Biochemist: How does a small protein grip a surface whose few greasy side chains lie among charged and polar loops? That is the problem posed by our target, a RanBP2-type domain-containing protein from Fusarium.

The target sequence is: MRLTTTLDPNHKYWDCQKPIGGGENCNTANDVNEKKCRLCGYKIDGTMRIMAVDENKKIIGELHSVDSQTGEITWEYGDF

The starting minibinder, 73 residues long, is: QSKRELRRAFIRYMYRKYDLLSDQYMKIERYLAEYLRTGSEQARENLLDAVSTDPALRAAAYEDFLAAVADLQ

Structural biologist: All structures and binding outcomes here are computed, and none has been measured. Initially, binder Tyr15 in helix 1 and Tyr25 in helix 2 rest against target Ile59 and Phe80. The loop between those helices follows target Lys57 and Lys58, while helix 2 also reaches target Asp15, Asn25 and Arg49. Each variant edits the best binder so far, the template, and is compared with it.

Biochemist: What do Leu20→Tyr in the loop and Asp23→Ile in helix 2 do?

Structural biologist: Predicted binding is greatly reduced. Leu20 hydrogen-bonds through its backbone to target Lys58, and Asp23 only grazes target Asp15. The variant cannot be placed reliably, and those old contacts don't explain why.

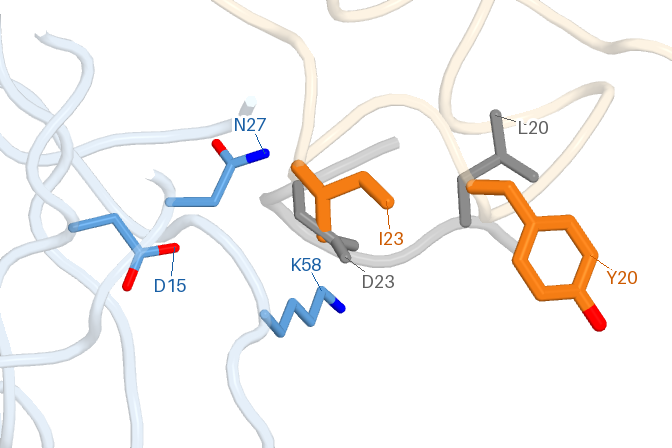
Leu20→Tyr and Asp23→Ile near target Asp15, Asn27 and Lys58, with old side chains gray, new ones orange and target residues blue. Only one of the repeated predictions is pictured each time, with dashes for its possible hydrogen bonds; a bond that most other predictions lack is treated as absent in the text.

Biochemist: And Arg12→Phe in helix 1, with Leu20→Glu?

Structural biologist: That ranks far lower. Arg12 lies against target Phe80 in the template. A phenyl ring could in principle do likewise, and glutamate could attract target Lys58, but no dependable complex emerges to support either idea.

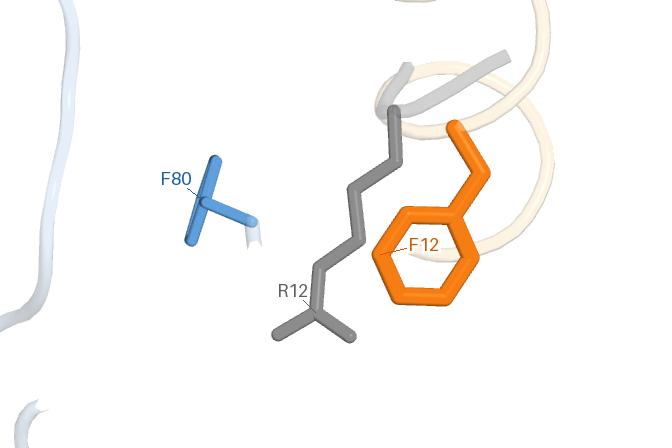
Arg12→Phe beside target Phe80, with the variant laid onto the template's pose.

Biochemist: What about Leu20→Gln with Tyr25→Met?

Structural biologist: Predicted binding is sharply reduced, and the pose is uncertain. Tyr25 contacts target Met51, Ile59 and Phe80 and hydrogen-bonds to target Arg49. Methionine is greasy but has neither ring nor hydroxyl, a plausible cost, although the loop edit may also contribute.

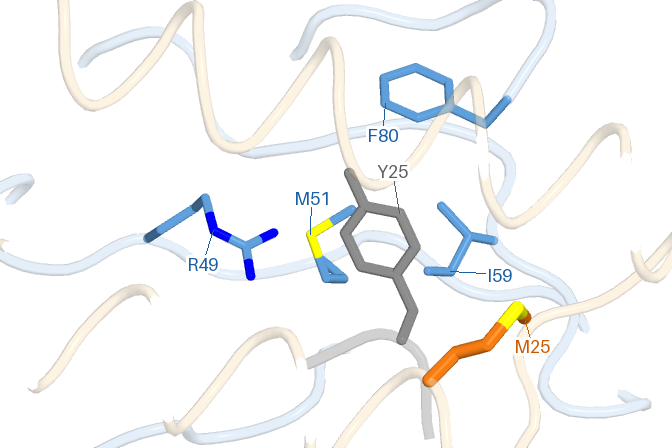
Tyr25→Met among target Arg49, Met51, Ile59 and Phe80.

Biochemist: How do Leu21→Gln in the loop and Arg30→Gln in helix 2 fare?

Structural biologist: The variant ranks much lower. Leu21 leans on target Lys57, whereas glutamine only brushes that loop, perhaps because an amide suits lysine's hydrocarbon stem less well. Position 30 trades its packing and hydrogen bond with target Asn25 for a bond to the target's Gly23 backbone.

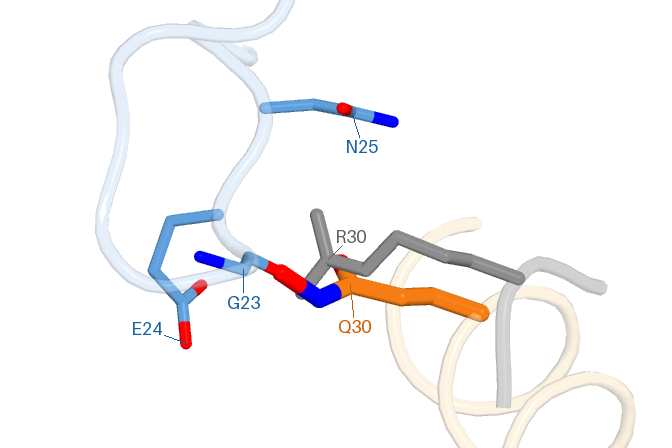
Arg30→Gln beside target Gly23, Glu24 and Asn25.

Biochemist: Take Arg16→Val in helix 1, with Arg30→Ser.

Structural biologist: Predicted binding is reduced. Valine loses Arg16's packing and backbone-directed hydrogen bond at target Phe80, and serine scarcely reaches target Asn25. Both replacements seem too short to maintain the old contacts. Binder Tyr25 also loses its packing against target Met51.

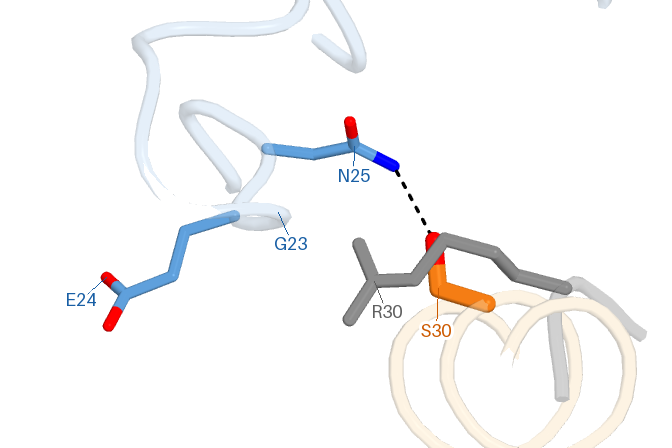
Arg30→Ser beside target Gly23, Glu24 and Asn25.

Biochemist: What about Glu29→Ser and Arg30→Leu, both in helix 2?

Structural biologist: Predicted binding is improved, and this becomes the template. Serine gives up Glu29's salt bridge to target Arg49. Leucine forfeits the hydrogen bond to target Asn25 but nestles against both that residue and target Glu24.

Elsewhere, binder Tyr31 gains a hydrogen bond to target Glu24, binder Asp23 a backbone bond to target Asn27, and binder Tyr25 packing against target Arg49. The helix may be seated better, though neither edit can take the credit alone.

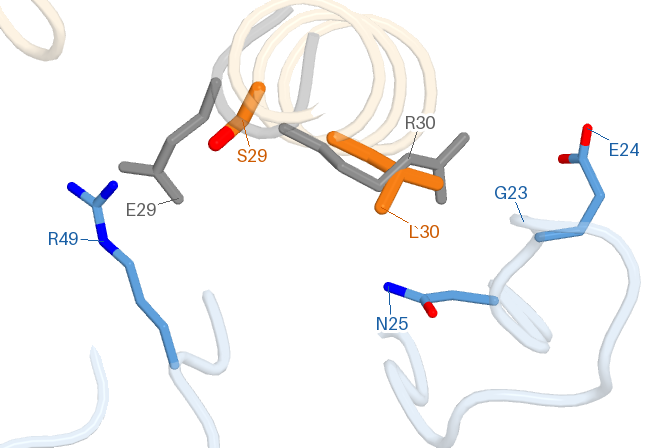
Arg30→Leu and Glu29→Ser with target Gly23, Glu24, Asn25 and Arg49.

Biochemist: And Tyr15→Trp in helix 1, with Met26→His in helix 2?

Structural biologist: It ranks far lower, with no trustworthy placement. Tyr15 fits against target Lys58, Ile59 and Phe80 and hydrogen-bonds to that isoleucine's backbone, while Met26 meets target Gln17 and Met51. Tryptophan may be too bulky, or histidine too polar.

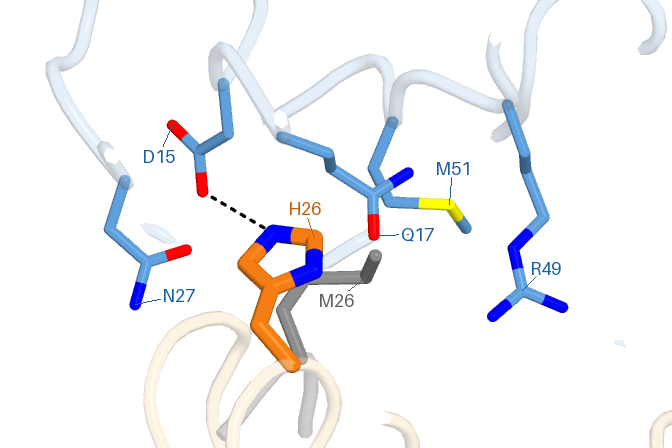
Met26→His among target Asp15, Gln17, Asn27, Arg49 and Met51.

Biochemist: What happens with Arg8→His in helix 1 and Leu30→Phe?

Structural biologist: Predicted binding is strongly reduced. Histidine replaces a positive charge near target Arg49 with a hydrogen bond, and phenylalanine adds target Gly23 to leucine's contacts. Yet binder Tyr31 loses target Glu24, and binder Tyr25 stops packing against target Arg49. Those losses may outweigh the local gains.

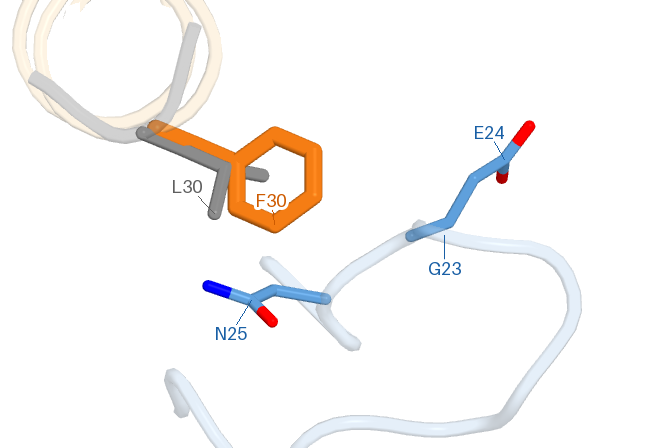
Leu30→Phe beside target Gly23, Glu24 and Asn25.

Biochemist: How about Ser22→Tyr and Asp23→Asn, where helix 2 begins?

Structural biologist: The pair ranks much lower, and the model cannot settle on a pose. Ser22 tucks against target Val53 and Ile59, hydrogen-bonds to target Asp15 and pairs backbones with target Lys57. A tyrosine ring probably overfills that space.

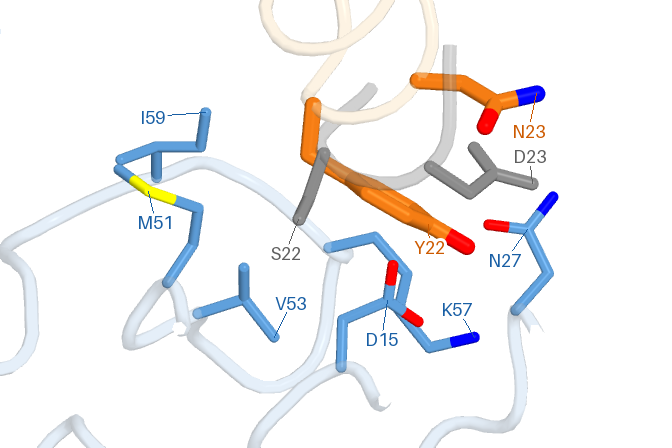
Ser22→Tyr and Asp23→Asn near target Asp15, Asn27, Val53, Lys57 and Ile59.

Biochemist: And Asp23→Asn with Arg44→Met in helix 3?

Structural biologist: This ranks higher, so both edits enter the template. Asn23 keeps the backbone hydrogen bond to target Asn27, and position 44 has no steady target contact before or after. The contacts don't explain the gain. Removing a negative charge near target Asp15 might help, but that effect isn't isolated.

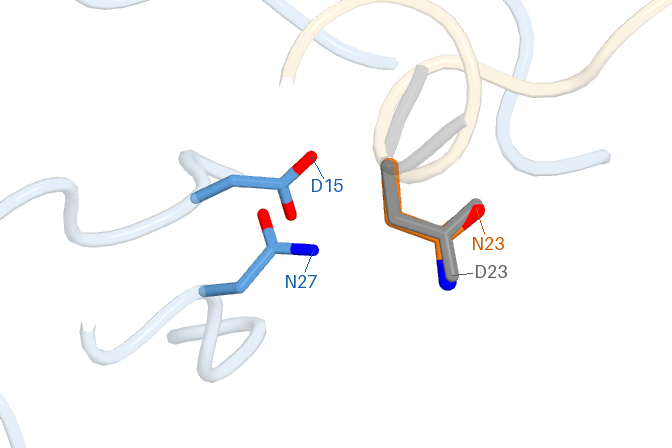
Asp23→Asn beside target Asp15 and Asn27.

Biochemist: What do Leu21→Asn and Leu30→Arg do?

Structural biologist: Predicted binding is greatly reduced. Asn21 lets go of target Lys57, and Arg30 exchanges leucine's packing for a bond to the target's Gly23 backbone. Binder Tyr15 and Leu20 both lose target Lys58. Binder Arg8 gains salt bridges to target Glu62 and Glu76, which apparently don't compensate.

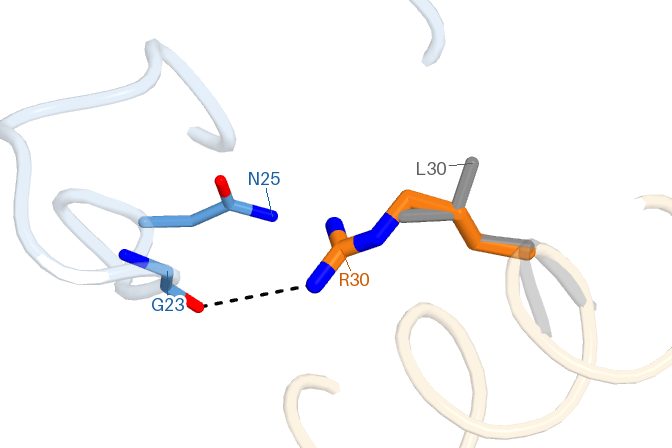
Leu30→Arg near target Gly23 and Asn25, with the old binder laid onto the new pose.

Biochemist: Suppose the edits are Leu21→Phe and Leu30→Pro.

Structural biologist: That ranks far lower and yields no reliable complex. In the template, Leu21 meets target Lys57, and Leu30 meets target Glu24 and Asn25. Proline lacks a backbone amide hydrogen and may distort helix 2, while phenylalanine may fit the loop poorly.

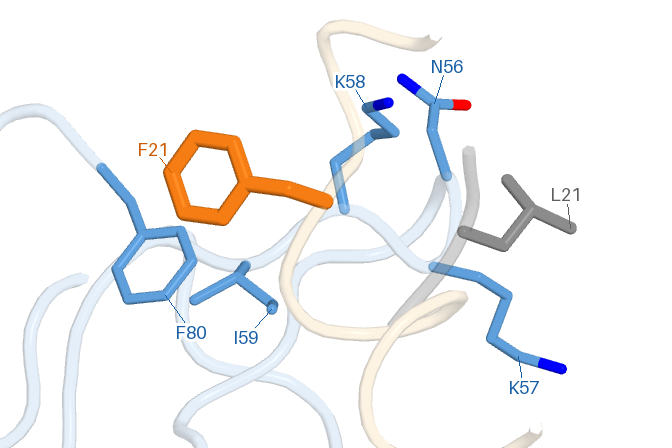
Leu21→Phe, overlaid on the template's pose, near target Asn56, Lys57, Lys58, Ile59 and Phe80.

Biochemist: What of Arg16→Met with Leu20→Trp?

Structural biologist: Predicted binding is much reduced, with the placement unresolved. Methionine cannot reproduce Arg16's hydrogen bond to the target's Phe80 backbone. Tryptophan might also disturb the loop shape that presents Leu20's backbone to target Lys58.

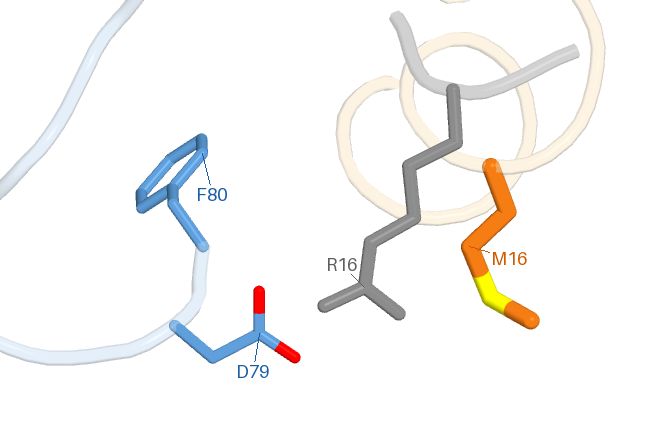
Arg16→Met, overlaid on the template's pose, near target Asp79 and Phe80.

Biochemist: How do Met26→Phe and Leu30→Arg fare?

Structural biologist: Predicted binding is sharply reduced. Phe26 keeps target Gln17 and Met51 and adds target Asp15. Arg30 replaces leucine's packing with a salt bridge to target Glu24 and a bond to the target's Gly23 backbone. However, binder Tyr31 loses that glutamate, and binder Tyr15 loses target Lys58, so the new contacts may displace more useful ones.

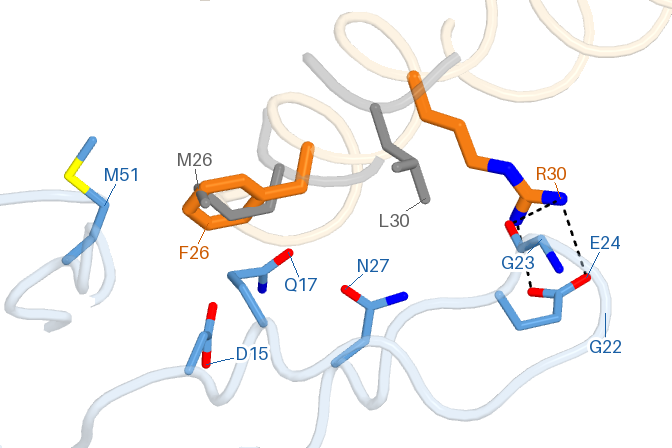
Met26→Phe and Leu30→Arg with target Asp15, Gln17, Gly23, Glu24 and Met51.

Biochemist: And Arg16→Ala with Leu21→Tyr?

Structural biologist: The variant ranks far lower than the template. Alanine removes the group that bonds to target Phe80, and tyrosine puts a broad ring where leucine meets target Lys57. Either could matter, but the pose is too uncertain to describe new contacts.

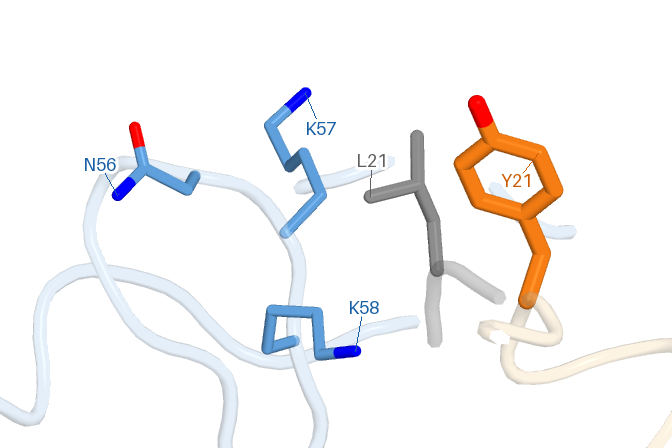
Leu21→Tyr beside target Asn56, Lys57 and Lys58.

Biochemist: What about Asn23→Val and Tyr25→Gln?

Structural biologist: Predicted binding is greatly reduced, without a credible pose. Glutamine is unlikely to match Tyr25's broad contact with target Arg49, Met51, Ile59 and Phe80. Valine, branched close to the main chain, might also shift the backbone that bonds to target Asn27.

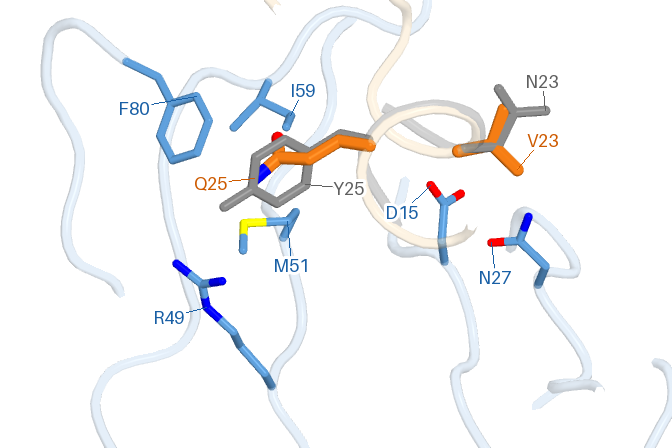
Tyr25→Gln and Asn23→Val, overlaid on the template's pose, near target Asn27, Arg49, Met51, Ile59 and Phe80.

Biochemist: And Ser22→Ala with Asn23→Leu?

Structural biologist: It ranks much lower. Alanine preserves serine's packing and backbone pairing but loses the hydrogen bond to target Asp15. Leu23 rests against target Asn27 instead of bonding to it, and binder Leu30 and Tyr31 lose their packing with target Glu24. The polar contacts here may help align the helix.

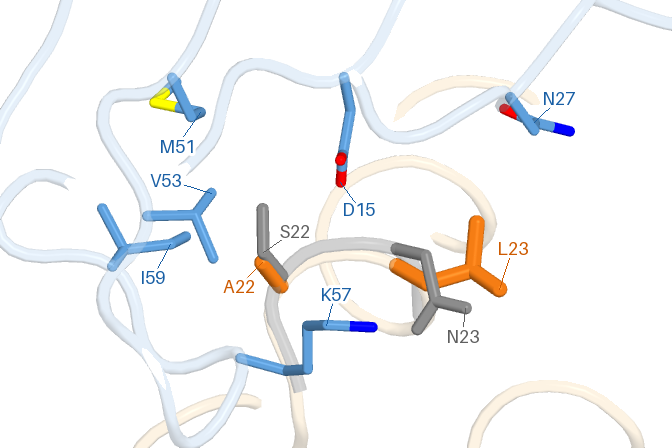
Ser22→Ala and Asn23→Leu near target Asp15, Asn27, Val53, Lys57 and Ile59.

Biochemist: What happens with Leu21→Tyr and Ser22→Asn?

Structural biologist: Predicted binding is strongly reduced, and the binder's position is unclear. Both original residues engage target Lys57, and both replacements are larger. Asparagine can hydrogen-bond, but may not fit serine's niche beside target Val53 and Ile59.

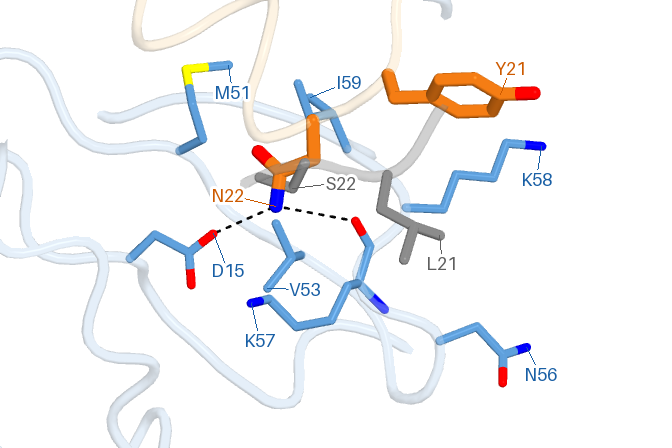
Ser22→Asn and Leu21→Tyr near target Asp15, Val53, Lys57 and Ile59.

Biochemist: How about Arg8→Met with Leu30→Phe?

Structural biologist: That ranks far lower. Methionine removes the like charge near target Arg49 but hardly contacts it. Phe30 lies against target Gly23 and Asn25, and binder Tyr31 loses target Glu24. Both Phe30 variants share that loss, which suggests the ring interferes, though neither isolates it.

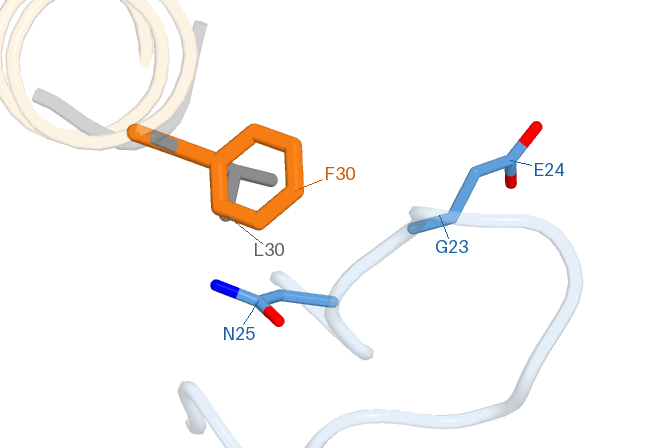
Leu30→Phe with target Gly23, Glu24 and Asn25.

Biochemist: Which design ranks highest overall?

Structural biologist: The one carrying Asp23→Asn, Glu29→Ser, Arg30→Leu and Arg44→Met. It ranks far higher than the start, and its interface is confidently predicted.

Its sequence is: QSKRELRRAFIRYMYRKYDLLSNQYMKISLYLAEYLRTGSEQAMENLLDAVSTDPALRAAAYEDFLAAVADLQ

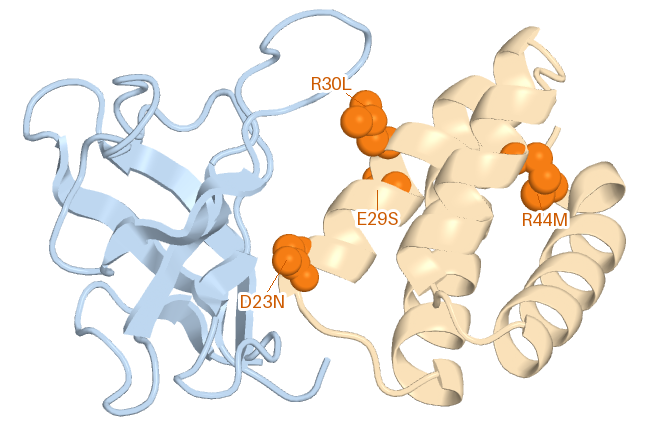
The whole final complex, with the target pale blue, the binder pale orange and side chains that differ from the start as orange spheres.

Biochemist: So what does this target want from a binder?

Structural biologist: The predictions favor binder Tyr15 and Tyr25 around target Ile59 and Phe80, combining aromatic packing with hydrogen bonds, and flexible Met26 against target Met51. They favor small, hydroxyl-bearing Ser22 by target Asp15, with neutral Asn23 next door. In the binder's loop, Leu21 covers target Lys57, while Asp19's charge and Leu20's backbone hold target Lys58. At the edges, binder Arg12 and Arg16 engage target Phe80, and aliphatic Leu30 sits with binder Tyr31 against target Glu24.

They disfavor bulk at binder position 22, loss of the ring at 25, aromatic or polar replacements for the loop leucines, and phenylalanine, arginine or proline at 30. Because the edits come in pairs, these preferences are inferences. Above all, the predictions favor keeping the existing network: an added salt bridge or larger ring can accompany a much lower rank when neighboring contacts are lost.